# Fitting a nanobody to a Paucilactobacillus DUF1934 protein

The target, a DUF1934 domain-containing protein from Paucilactobacillus, offers a site built mostly from strands, where aromatic and aliphatic side chains lie among polar and charged ones. The chemical problem is to cover nonpolar surface without leaving polar groups cut off from both water and a partner.

Target sequence: MAVQVKLKTTIVQDDEKQQFDFDEPGQLVQLQDIYYLRYQEGTKKIPVTFKFDTDGDIYLTRNATNRTRFQFSPNQTFETHYQSEYGLIKLAVKTLKILQEVDFKAGQGKIAIDYQLLSQNQLLGMYQIRLQFNA

Starting nanobody: QVQLQESGGGLVQPGGSLRLSCAASGFSIRIYEMSWVRQAPGEGREWVSSISVPTGDTYYADSVKGRFTIARDNVKNTLYLLMDSLKSDDTAVYYCARRINLVRDTYSWGQGTQVTVSS

A model of the two together, with the target as the first chain:
């Protein structure tokens, strides 16, 4: 199902706030009871996938040169790895809030995710995702 | 508002030394991963060195390990690259880079400073 994807990402580190806004065509795909939102982001057309699991967990994959694979679950922390120029970096992704208002059959949804990234138990930054898709 | 300004490049003989500086404004270098990247004529950009956050650990490309030292001065908000035992292969434009965030893998770049090693 063709959808329009609007993504706002807010990043706060120390006193600095950064915002990234994207408005891209995308596809909502169903495999069994799981829904996947797929689109290409920005001028580099980075493949992005949101997986909406049946238990309410959300998985985010960005397949840039340095891949990002995050799992979000309410009040949970998951470890992931990030490949850098100088080695593999272990990260902790701590989910602070997930709100989902979705109608997958209508191809519509609003998603809010607030999370923290940590390395070696030290906070790297505060992150907010605001995702909207509409058929 | 965010600016990175490199300086300290120049012409040097093989075996010589240089210190590059990168004056940062509009942000604190203490809280961002900072890197040096170089580009020789007709080549792509090559990662040289990084200083990580939050620990401040330093990392080097194999080609410069033991000869170059990355350092920062959080009070002056300045990143340094101390280059010793320079070789002709070190000739390049050297860029200072700030990794804005790991999730977006985005960077701020300086204008670059030319280093030329020639006999």

All structures and outcomes here are computed predictions, and none has been measured experimentally. Numbering is sequential along each chain rather than by an antibody scheme. Each trial is compared with the parent sequence, meaning the best design so far. The starting nanobody has no reliable predicted placement on the target.

## 1. N101D and D105T

With N101D and D105T together in CDR3, the design is inferior by the score. The pair moves a negative charge along the loop, but neither version docks convincingly, so contacts cannot explain the loss.

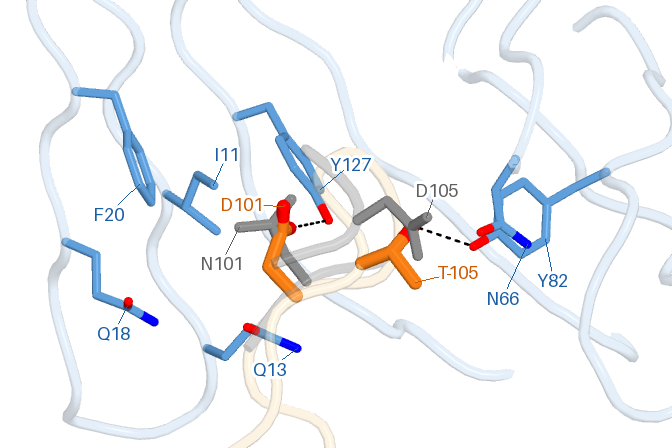
N101D and D105T, with old side chains gray, new ones orange and target residues, including I11, Q18 and F20, blue. Dashes in these pictures mark polar contacts in a single prediction; the text follows the consensus of the predictions, so the two can differ.

## 2. P54N

P54N, in CDR2, is predicted to be harmful. Removing proline may loosen the loop, although that is only a guess while the complex remains uncertain.

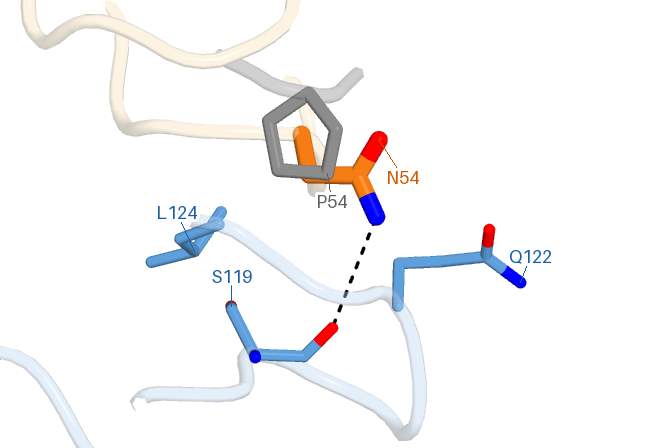
P54N with target S119, Q122 and L124.

## 3. R99I

The CDR3 substitution R99I gives an inferior design by the score. It trades a long cation for a branched hydrocarbon, with no dependable geometry on either side to show why that matters.

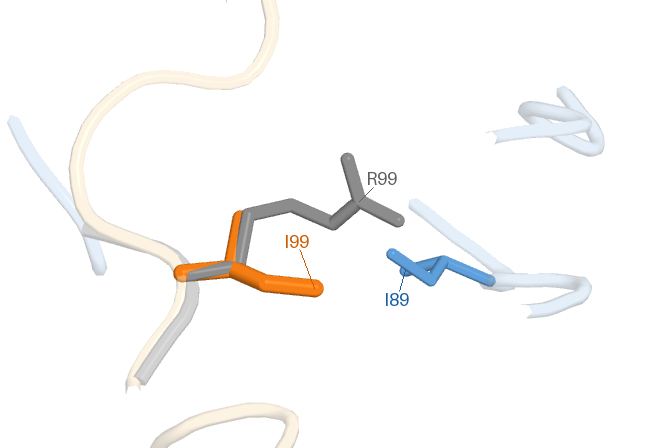
R99I near target I89, with the old binder overlaid on the new pose.

## 4. I100R

I100R, also in CDR3, is predicted to be harmless but brings no gain. The added charge leaves the placement unresolved, and the starting design remains the parent sequence.

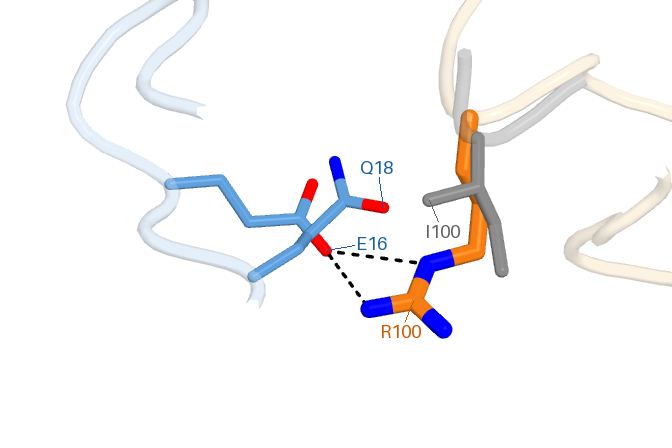
I100R with target E16 and Q18.

## 5. V103F and R104L

Combining V103F and R104L in CDR3 is predicted to be harmful. The more hydrophobic loop still finds no clear position on the target, and neither substitution can be blamed individually.

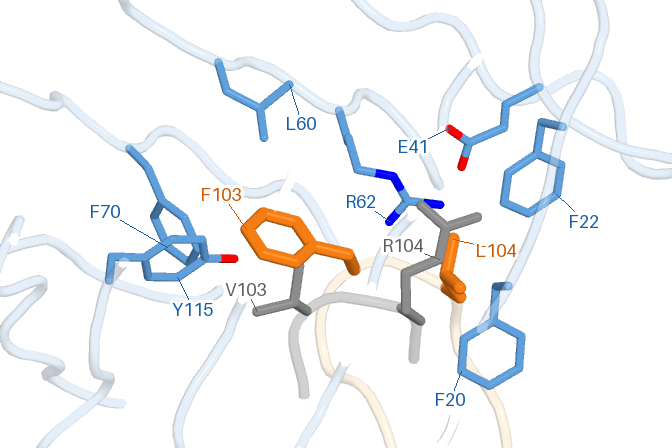
V103F and R104L among target residues including F20, F22, R62 and F70.

## 6. R104Y

With R104Y alone, the modelled interface improves. The nanobody now has a credible pose, in which Y104 of CDR3 hydrogen-bonds to target T9 and lies against T9, I11, F20, F22 and R62.

Tyrosine plausibly suits this patch because its ring covers nonpolar surface while its hydroxyl can take a polar partner. Arginine in the same place would bring a positive charge near target R62. R104Y is carried forward.

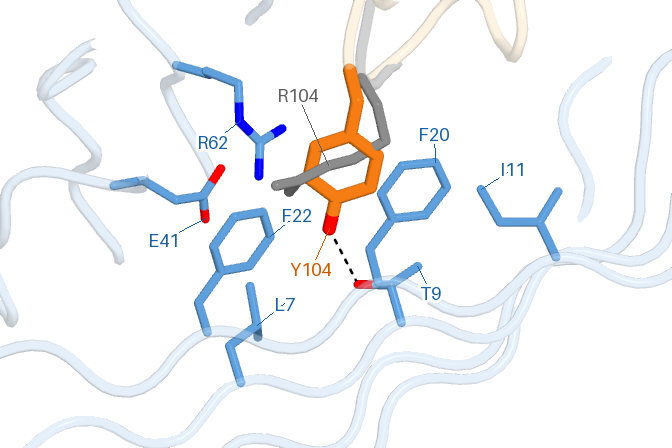
R104Y with target residues including T9, I11, F20, F22 and R62.

## 7. S28T

S28T in CDR1 leaves the modelled interface essentially unchanged. Neither serine nor threonine makes a lasting contact with the target, so the extra methyl group probably has nothing to act on. S28 stays.

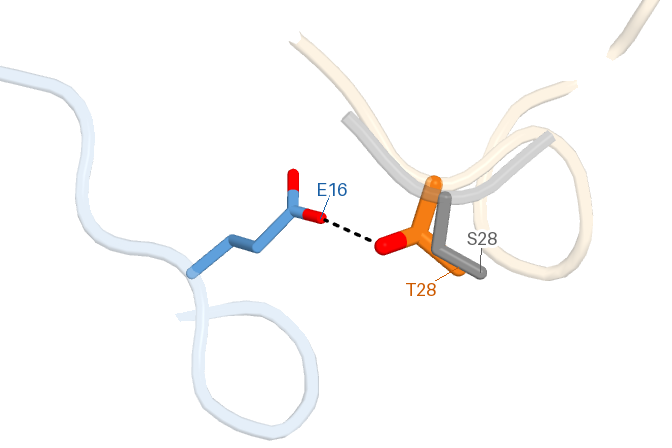
S28T with target E16.

## 8. R99F

R99F makes the modelled interface deteriorate sharply. In the parent sequence, R99 of CDR3 hydrogen-bonds to target Y82 and forms a salt bridge with target E85. A phenylalanine side chain can do neither, which may be why the variant no longer docks reliably.

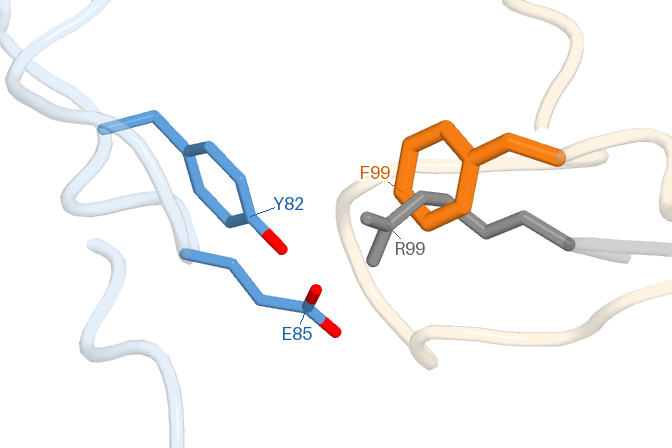
R99F with target Y82 and E85.

## 9. Y104T

Y104T is predicted to be very harmful. Threonine keeps a hydroxyl but is probably too short to cover target I11, F20 and F22 as the ring does, and the placement becomes uncertain. A hydroxyl alone appears insufficient here.

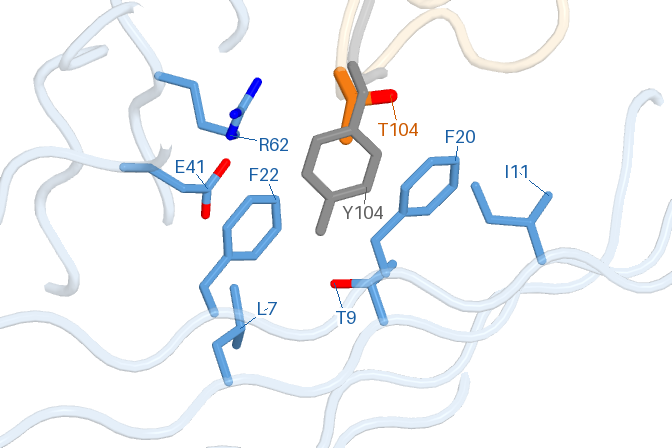
Y104T with target residues including T9, I11, F20 and F22.

## 10. R99I and Y104W

The variant carrying R99I and Y104W is far inferior by the score. Isoleucine cannot reproduce arginine's polar links to target Y82 and E85, while tryptophan is bulkier than tyrosine and lacks its hydroxyl. No trustworthy pose remains. Since both CDR3 positions change together, this does not show how tryptophan would fare alone.

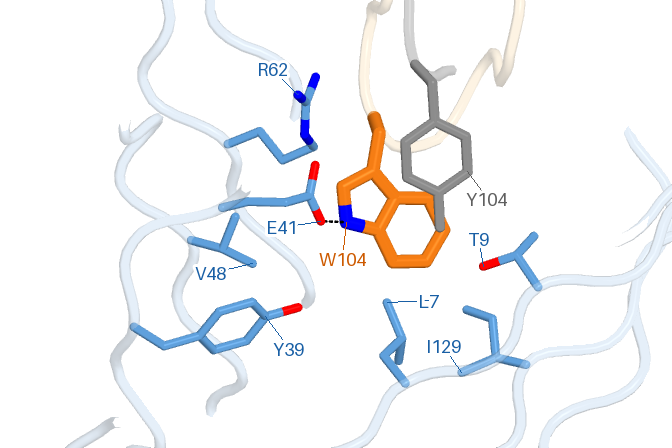
Y104W with target residues including L7, T9, Y39, E41 and R62.

## 11. E33W

E33W in CDR1 is about level with the parent sequence by the score. Binder E33 rests against target Y86 and hydrogen-bonds to it, but also sits near the like charge of target E85. Tryptophan gives up the bond and the charge while contacting target Y86 and I89, and the backbone of binder L102 gains a hydrogen bond to target Y82. Gains and losses may cancel, and the substitution is not kept.

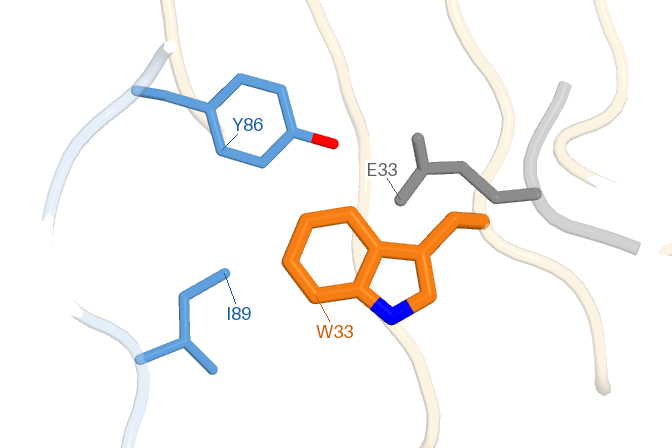
E33W with target Y86 and I89.

## 12. I31T and E33I

Together, I31T and E33I in CDR1 are predicted to be harmless, without a clear benefit. T31 keeps the contact with target D14 and adds a backbone hydrogen bond to target Q13. I33 still touches target Y86, shedding both the hydrogen bond and the charge near target E85. Elsewhere, binder N101 gains a hydrogen bond to target Q18. These exchanges yield no net advantage, so the parent sequence stands.

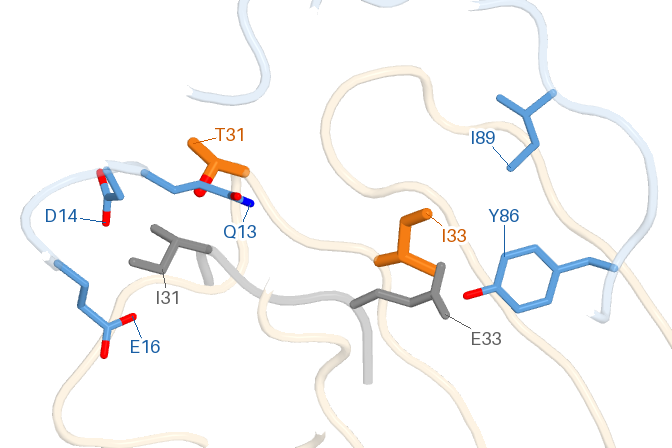
I31T and E33I with target Q13, D14, E16, Y86 and I89.

## 13. Y104I

With Y104I, the modelled interface deteriorates. Isoleucine is hydrophobic, but offers neither a flat ring for the patch around target F20 and F22 nor a side-chain hydrogen bond for target T9. The pose is again poorly defined, suggesting that hydrophobicity alone is not enough.

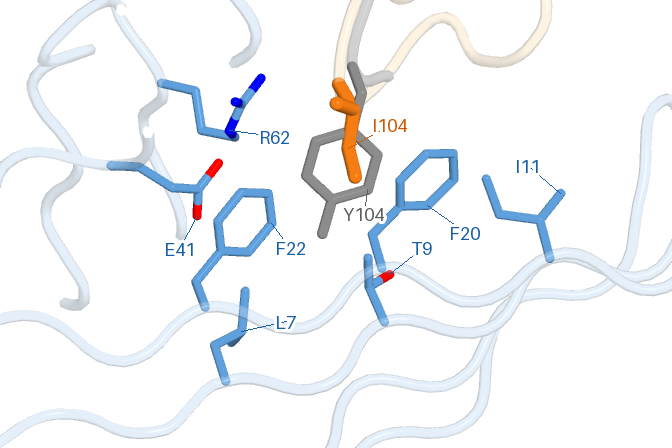
Y104I with target residues including T9, F20, F22 and R62.

## 14. S52F

S52F in CDR2 improves the modelled interface greatly. Serine only grazes target Y86, whereas phenylalanine reaches target I89 and S119, probably covering surface that the small side chain leaves open.

Other contacts shift too. Binder T55 now meets target Q120, and binder N101 hydrogen-bonds to target Q18. Binder I31 and P54 lose contact with target D14 and Q122 respectively, and binder Y32 loses its hydrogen bond to target E16. The new arrangement apparently outweighs these losses, and S52F joins the parent sequence.

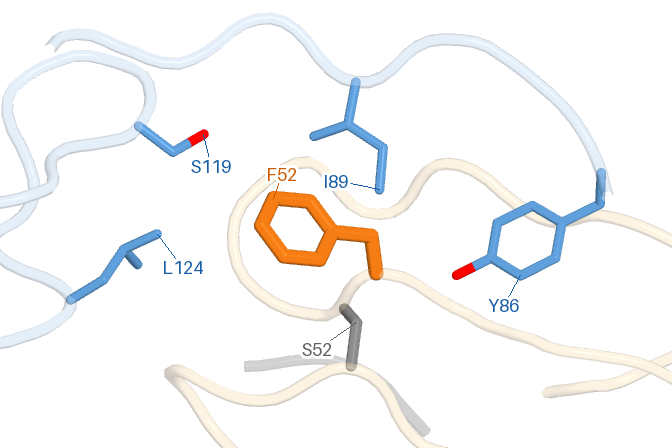
S52F with target Y86, I89, S119 and L124.

## 15. E33I

On its own in this background, E33I is predicted to be helpful. Glutamate now only brushes target Y86 and I89, without its earlier hydrogen bond. Isoleucine settles against I89, and binder Y59 gains contact with target G87.

The same substitution gave no gain in trial 12. F52, which also touches target I89, may have made the surroundings more suitable for a hydrocarbon, although I31T complicates that comparison. E33I is retained.

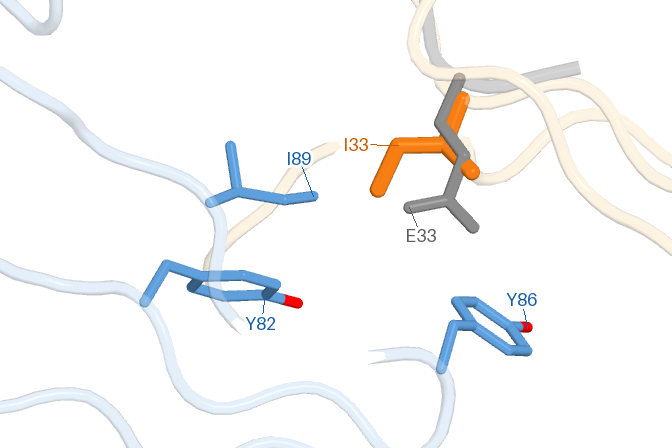
E33I with target Y82, Y86 and I89.

## 16. R30H and I100A

Pairing R30H in CDR1 with I100A in CDR3 gives a design that is superior by the score. At binder position 30, a salt bridge with target D14 gives way to hydrogen bonds with target D14 and Q122. A100 keeps the backbone hydrogen bond to target Q13 and replaces isoleucine's packing against target Q18 with a backbone hydrogen bond. Binder T106 loses contact with target F20.

The smaller side chains may let polar groups line up better, but their separate contributions are unknown. Both substitutions are kept.

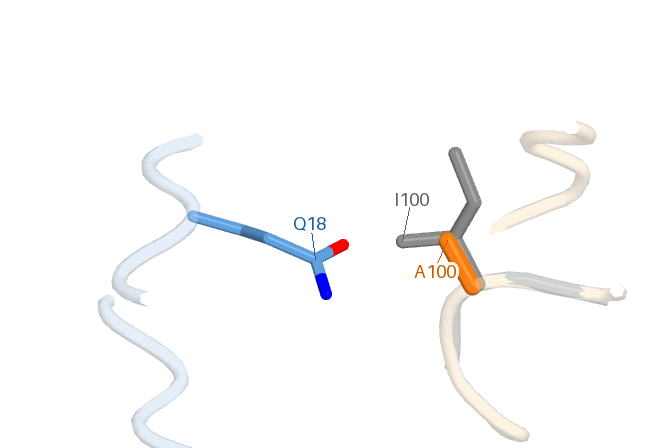
I100A with target Q18.

## What this target wants from a binder

The best design carries R30H, E33I, S52F, I100A and R104Y. It is far superior to the start by the score, and its interface is predicted with confidence.

Final nanobody: QVQLQESGGGLVQPGGSLRLSCAASGFSIHIYIMSWVRQAPGEGREWVSSIFVPTGDTYYADSVKGRFTIARDNVKNTLYLLMDSLKSDDTAVYYCARRANLVYDTYSWGQGTQVTVSS

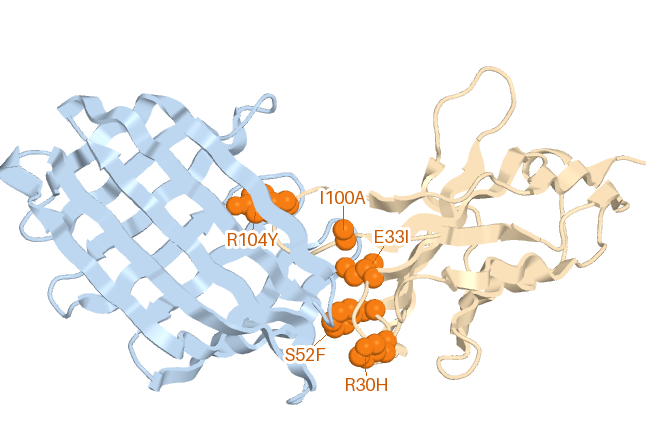
The whole final complex, with the target pale blue, the binder pale orange and side chains that differ from the start as orange spheres.

The predictions favor a CDR3 that combines packing with hydrogen bonds across the target's strands. The clearest preference is tyrosine at binder position 104, against target T9, I11, F20, F22 and R62. Beside it, binder L102 contacts target Y82 and L91, and binder V103 contacts target R62, F70 and Y127. Arginine is favored at 99, where it hydrogen-bonds to target Y82.

They also favor nonpolar cover around target I89, supplied by phenylalanine at binder position 52 and, with that ring present, isoleucine at 33. Histidine at 30 and alanine at 100 are supported as a pair. Modelled salt bridges link binder R98 to target E16 and binder D105 to target K44, though no trial isolates their value.

The predictions argue against threonine or isoleucine at 104, hydrophobic replacements for R99 and, at least in the starting background, asparagine in place of P54. Added hydrophobic bulk appears to help where it meets nonpolar target surface without displacing a useful polar interaction.